Biochemist: What are we starting from, and how does it sit?

The target is a carrier domain-containing protein from Actinomycetes, possibly just one domain of it: MTTSHTSTVDIVRKLIDQQLNLTSHGFELKHDGNLWDLGMTSLTALGLMLSIEDTFGIELPESALKESTFRSVDAITAAVDAVLGSAQAPPTGEGVSAQS

The starting design is an 88-residue minibinder: SRNRIKRALRKHSKKAVREMSQIVEKILQRLNAARRAGDEAGAARLMSFISSVMRFAGREFPELARLFAEDPTAEGLEEFLSVLREMQ

Structural biologist: All structures and binding effects here are computed, and none is measured. The binder lays helices 2 and 3 across a hydrophobic patch. Its Met20, Ile23 and Phe61 meet target Leu43, while its Ile27, Phe49 and Val53 meet target Leu46. Alongside, binder Arg30 forms salt bridges with target Glu53 and Asp54.

Biochemist: What does Met20Glu do in the binder's helix 2?

Structural biologist: It is predicted to be tolerated, and the starting design remains the incumbent, the best so far. Glutamate rests against target Leu43 as methionine does, presumably through its nonpolar stem. Elsewhere, binder Arg59 gains a salt bridge to target Glu67.

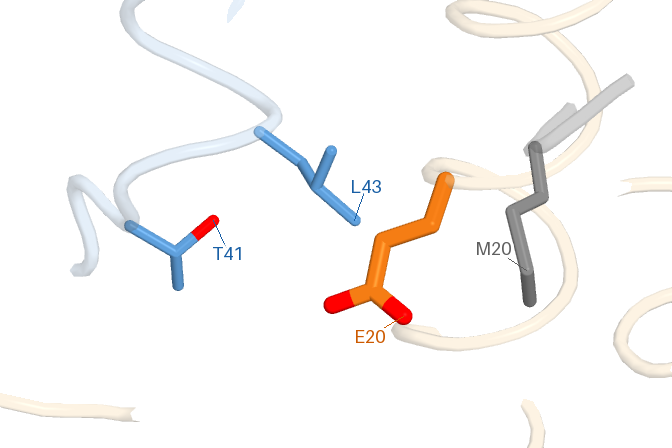
Met20Glu beside target Thr41 and Leu43, with the old side chain gray, the new one orange and target residues blue. Dashes in these pictures mark polar contacts in a single prediction; the description keeps to bonds found in a majority of the models.

Biochemist: What about Arg30Val in helix 2 with Leu64Met in helix 4?

Structural biologist: This mutant is predicted to bind worse. In the incumbent, Arg30 supplements its salt bridges with a hydrogen bond to the backbone of target Leu50, and binder Leu64 only grazes target Leu43. The mutant cannot be placed reliably, so its contacts are unknown.

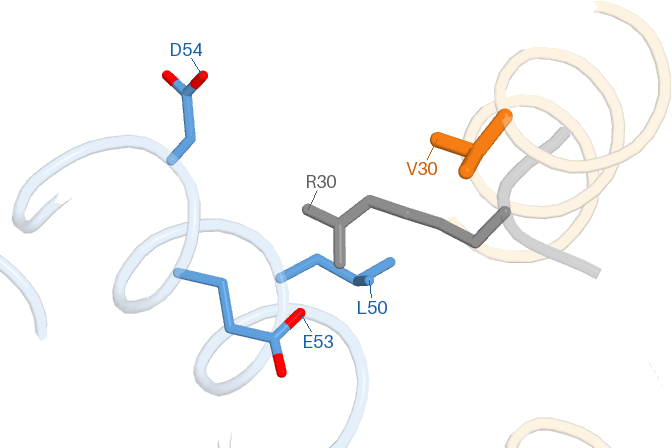
Arg30Val, from the double mutant, with target Leu50, Glu53 and Asp54.

Biochemist: And Arg30Val alone?

Structural biologist: It too is predicted to be damaging, again with no trustworthy placement, so Leu64Met is not needed for the loss. Short, uncharged valine probably cannot replace arginine's links to this acidic edge of the target.

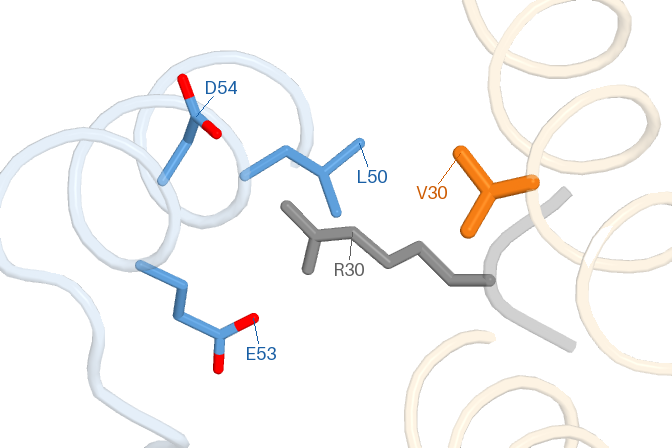
Arg30Val alone, with target Leu50, Glu53 and Asp54.

Biochemist: How does Leu46Arg fare in helix 3?

Structural biologist: The modelled interface improves greatly, and this becomes the incumbent. The binder's leucine has no stable partner, whereas arginine forms a salt bridge with target Glu59. Other contacts shift: binder Lys26 pairs with target Asp54, binder Glu19 reaches target Leu43, and target Leu46 gains binder Phe56 while losing binder Ile27. The benefit may owe as much to this reseating as to the new charge pair.

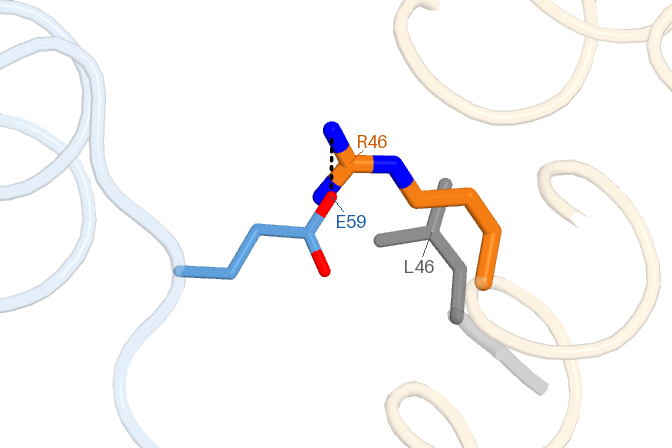
Leu46Arg with target Glu59, the old binder superimposed on the new pose.

Biochemist: What happens with Lys15Arg and Ala16Ser, both in helix 2?

Structural biologist: The mutant is predicted to bind better, and both mutations are carried forward. Arg15 brushes target Asn21, where lysine has no lasting contact, and Ser16 skims target Leu43 just as alanine does. Binder Arg46 also settles against target Glu59. These small changes do not show which mutation helps.

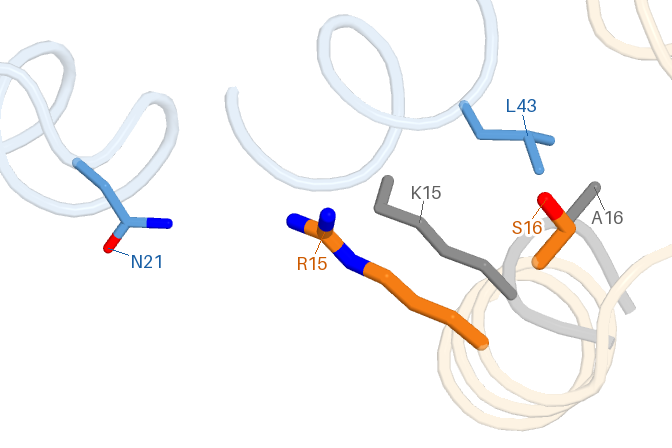
Ala16Ser and Lys15Arg with target Asn21 and Leu43.

Biochemist: And Ile27Leu, further along that helix?

Structural biologist: It is predicted to be tolerated, leaving the incumbent in place. Leucine keeps the hydrophobic character but branches differently, and it touches target Leu50 more lightly than isoleucine. Snug packing here appears dispensable.

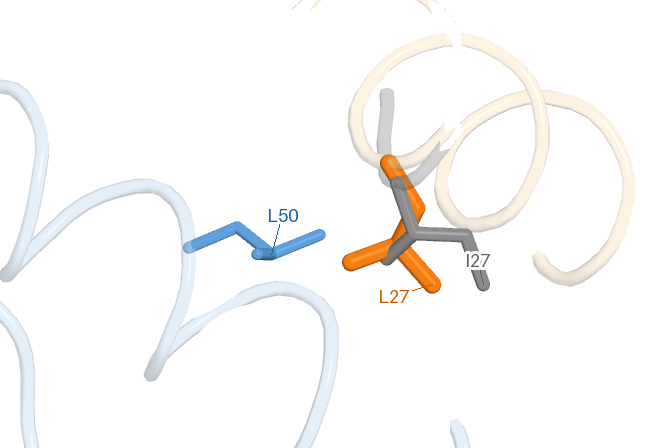
Ile27Leu with target Leu50.

Biochemist: What about Ser52Arg in helix 3 with Phe61Leu in the following loop?

Structural biologist: The modelled interface deteriorates. Serine only grazes target Glu62 and Leu65, while arginine lies against both and hydrogen-bonds to their backbones. Leucine retains phenylalanine's contact with target Leu43. The contacts do not explain the loss, and neither mutation can be singled out.

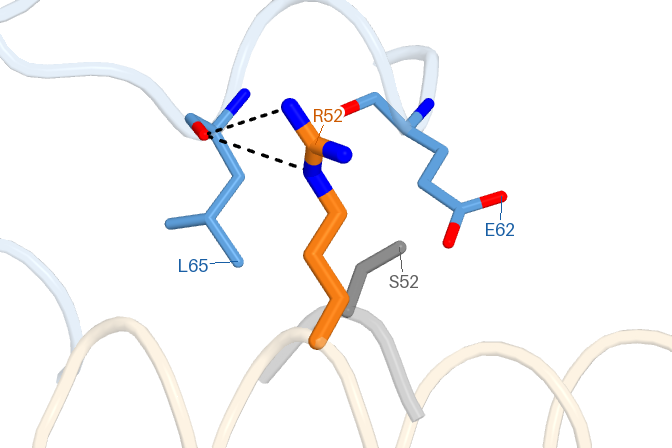
Ser52Arg with target Glu62 and Leu65.

Biochemist: How about Ala57Tyr in helix 3, combined with Phe61Tyr?

Structural biologist: That pair is predicted to be severely damaging. Tyr57 presses on target Leu43 and Leu46, which alanine scarcely reaches, while Tyr61 loses phenylalanine's hold on target Leu43. Hydrogen bonds to target Thr44 and Glu62 also disappear. A bulky ring at binder position 57 may wedge the surfaces apart, though either mutation could contribute.

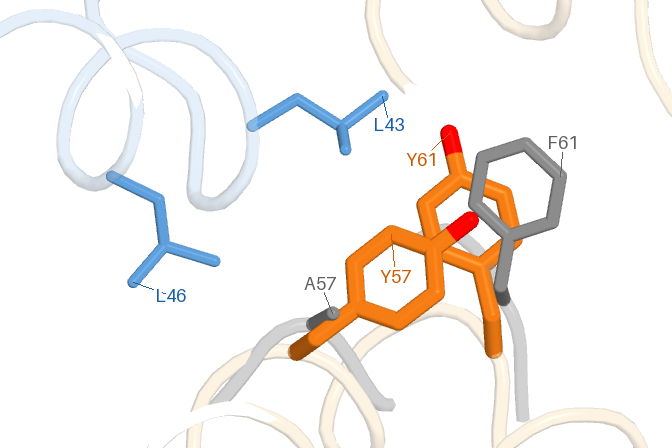
Ala57Tyr and Phe61Tyr with target Leu43 and Leu46.

Biochemist: What does Ser16Val do?

Structural biologist: This mutant is predicted to bind worse, so serine stays. Both side chains merely skim target Leu43, but binder Arg46, Arg59 and Glu60 lose packing against target Glu59, Ser42 and Leu43, respectively. Despite new contacts from binder Met20 and Ile23, branched valine may nudge helix 3 out of position.

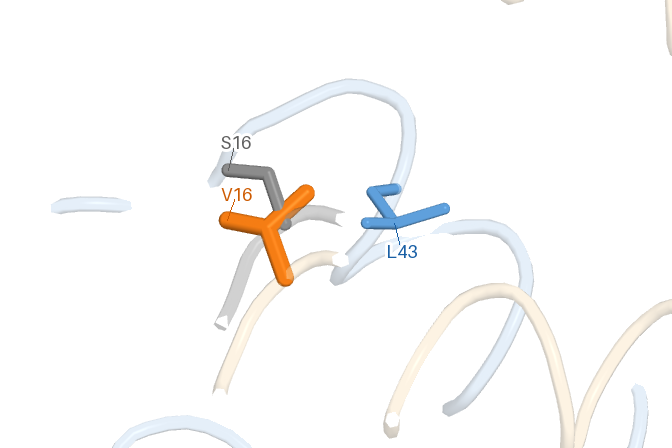
Ser16Val with target Leu43.

Biochemist: And Phe61Met in the loop?

Structural biologist: It is predicted to be advantageous and joins the incumbent. Methionine lies against target Leu43 just as phenylalanine does, so the contacts offer no clear reason. Its flexible, unbranched chain may fit that leucine more comfortably than a rigid ring.

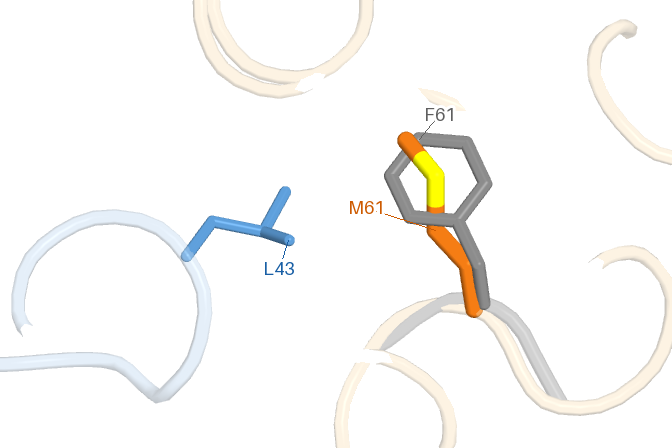
Phe61Met with target Leu43.

Biochemist: What about Ala57Phe by itself?

Structural biologist: The modelled interface deteriorates sharply. Alanine's light touch on target Ser42, Leu43 and Leu46 gives way to firm contact with both leucines. However, binder Arg59 loses its salt bridge to target Glu67, and binder Glu60 leaves target Leu43. Together with the tyrosine mutant, this suggests there is too little room for a ring.

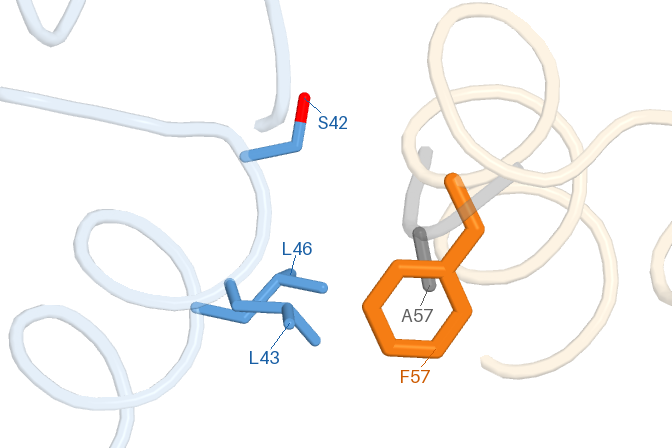
Ala57Phe with target Ser42, Leu43 and Leu46.

Biochemist: How does Arg46Tyr compare with the incumbent?

Structural biologist: It is predicted to bind worse. Tyrosine still lies against target Glu59, but a hydrogen bond replaces the salt bridge. Binder Ile27 loses target Leu50, and the backbone hydrogen bond from binder Phe49 to target Glu62 goes too. The stiff ring may disturb how both helices sit.

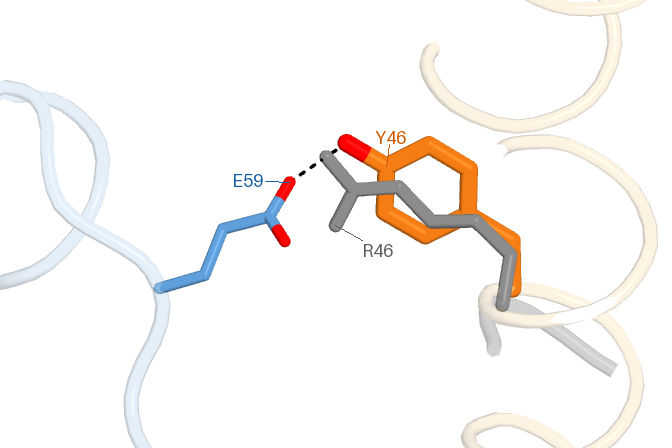
Arg46Tyr with target Glu59.

Biochemist: What of Ile23Tyr in helix 2 with Arg59His in helix 3?

Structural biologist: The combination is predicted to bind far worse. Isoleucine spans target Leu43, Leu46 and Leu50, whereas tyrosine misses Leu43. Histidine keeps neither arginine's packing against target Ser42 nor its salt bridge to target Glu67. Binder Glu19 and Ile27 lose contacts as well, which suggests crowding along helix 2, but the two mutations are not separated here.

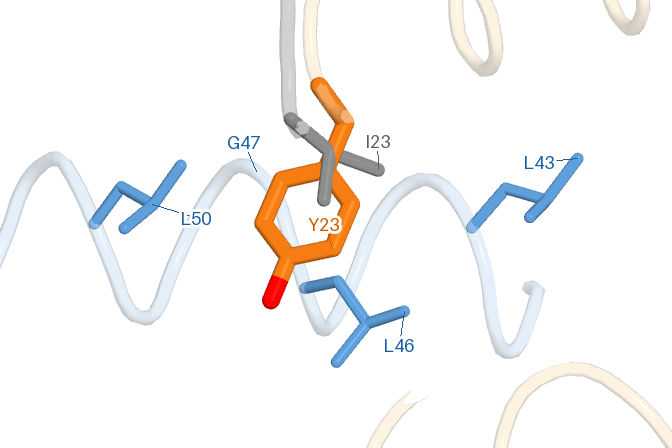
Ile23Tyr with target Leu43, Leu46, Gly47 and Leu50.

Biochemist: And Arg59Asn alone?

Structural biologist: Predicted binding is essentially unchanged, and the incumbent stays. Asparagine gives up the salt bridge to target Glu67 and hydrogen-bonds to target Ser42. That bridge therefore seems optional, which casts suspicion on Tyr23 in the previous mutant without clearing histidine.

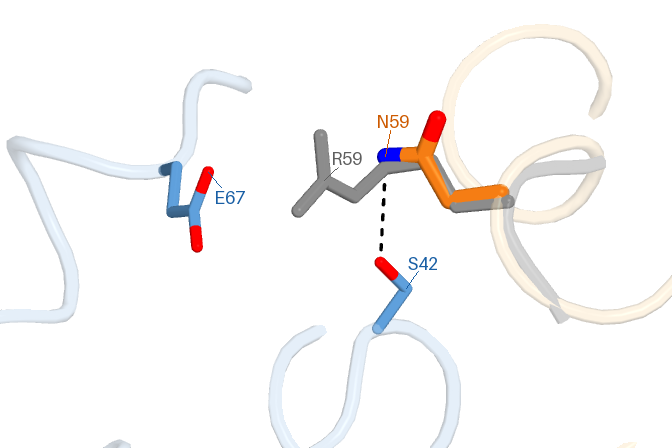
Arg59Asn with target Ser42 and Glu67.

Biochemist: What happens with Lys6Arg in helix 1 plus Arg46Gln?

Structural biologist: They are predicted to be tolerated, though neither is kept. Binder position 6 has no lasting target contact either way. Glutamine only brushes target Glu59, without a salt bridge, and binder Ile27 slips off target Leu50. Unless Arg6 compensates, a flexible polar side chain may matter more at binder position 46 than charge, which would fit the poorer showing of leucine and tyrosine.

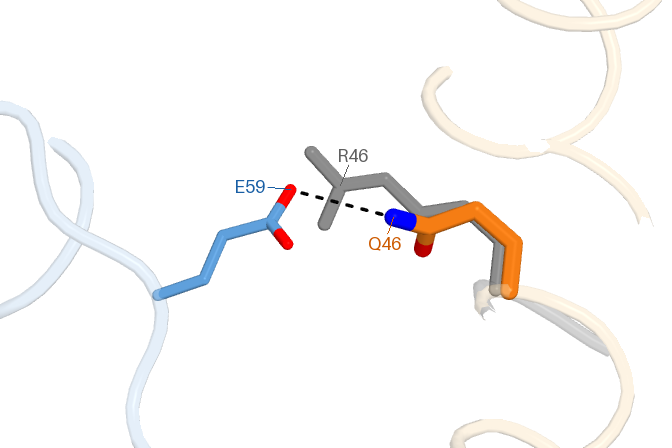
Arg46Gln with target Glu59.

Biochemist: How about Phe56Ile in helix 3?

Structural biologist: It is predicted to be damaging. Phenylalanine nestles among target Ser42, Ala45, Leu46, Lys66, Leu65 and Phe70, with a backbone hydrogen bond to Ser42. Isoleucine reaches only the leucines, and binder Ser48 and Phe49 lose their hydrogen bonds to target Glu62. The smaller side chain probably underfills this hollow.

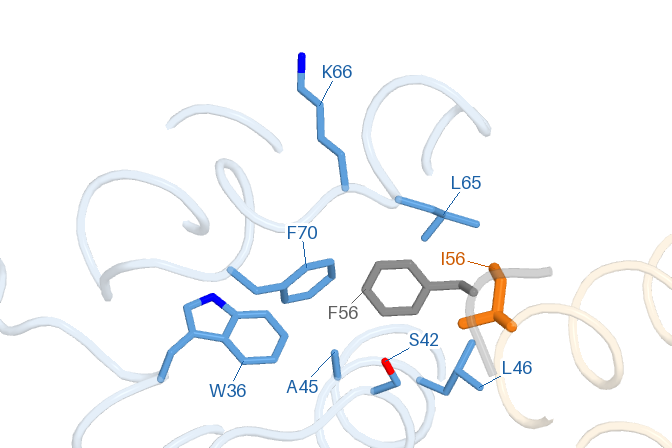
Phe56Ile with target Trp36, Ser42, Ala45, Leu46, Leu65, Lys66 and Phe70.

Biochemist: And Arg45Glu with Arg59Leu, in the same helix?

Structural biologist: The modelled interface holds about level, so the incumbent is retained. Glutamate loses Arg45's salt bridge to target Glu59, as expected for like charges. Leucine lies against target Ser42 and Glu67 without arginine's charge pairing. Neither bridge appears essential, perhaps because binder Arg46 and the hydrophobic core remain.

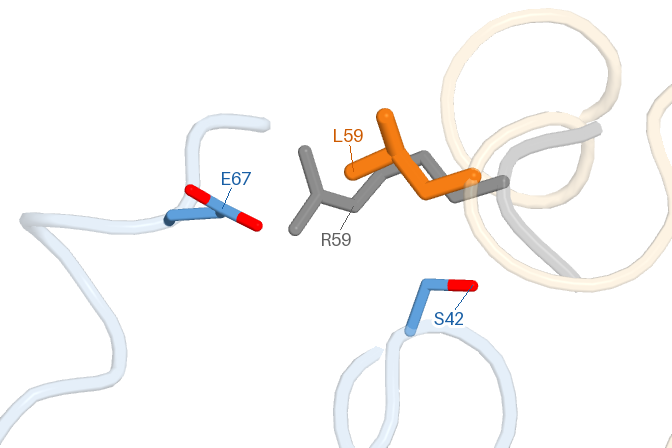
Arg59Leu with target Ser42 and Glu67.

Biochemist: Which design comes out best overall?

Structural biologist: The one carrying Lys15Arg, Ala16Ser, Leu46Arg and Phe61Met. It is predicted to bind far better than the start, with a confidently modelled interface.

Its sequence is: SRNRIKRALRKHSKRSVREMSQIVEKILQRLNAARRAGDEAGAARRMSFISSVMRFAGREMPELARLFAEDPTAEGLEEFLSVLREMQ

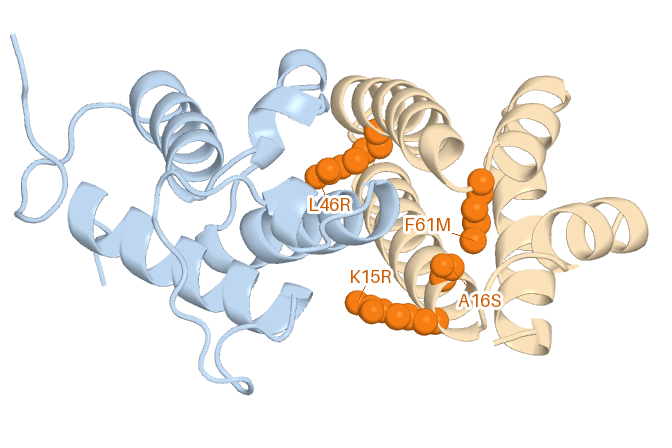
The whole final complex, with the target pale blue, the binder pale orange and side chains that differ from the start as orange spheres.

Biochemist: So what does this target want from a binder?

Structural biologist: The predictions favor a close hydrophobic fit over target Leu43, Leu46 and Leu50. On the binder, that means a broad aromatic ring at 56, small alanine at 57 and methionine at 61, supported by Ile23 and Val53. Around that core, they favor binder Arg30 facing target Glu53 and Asp54, and a flexible polar residue at binder position 46, arginine or apparently glutamine, facing target Glu59.

Binder positions 20, 27, 45 and 59 accept at least some substitutions. The things to avoid are rings at 57, valine at 16 or 30, leucine or tyrosine at 46, isoleucine at 56 and probably tyrosine at 23. Extra local contact is a poor guide when the added bulk displaces contacts elsewhere.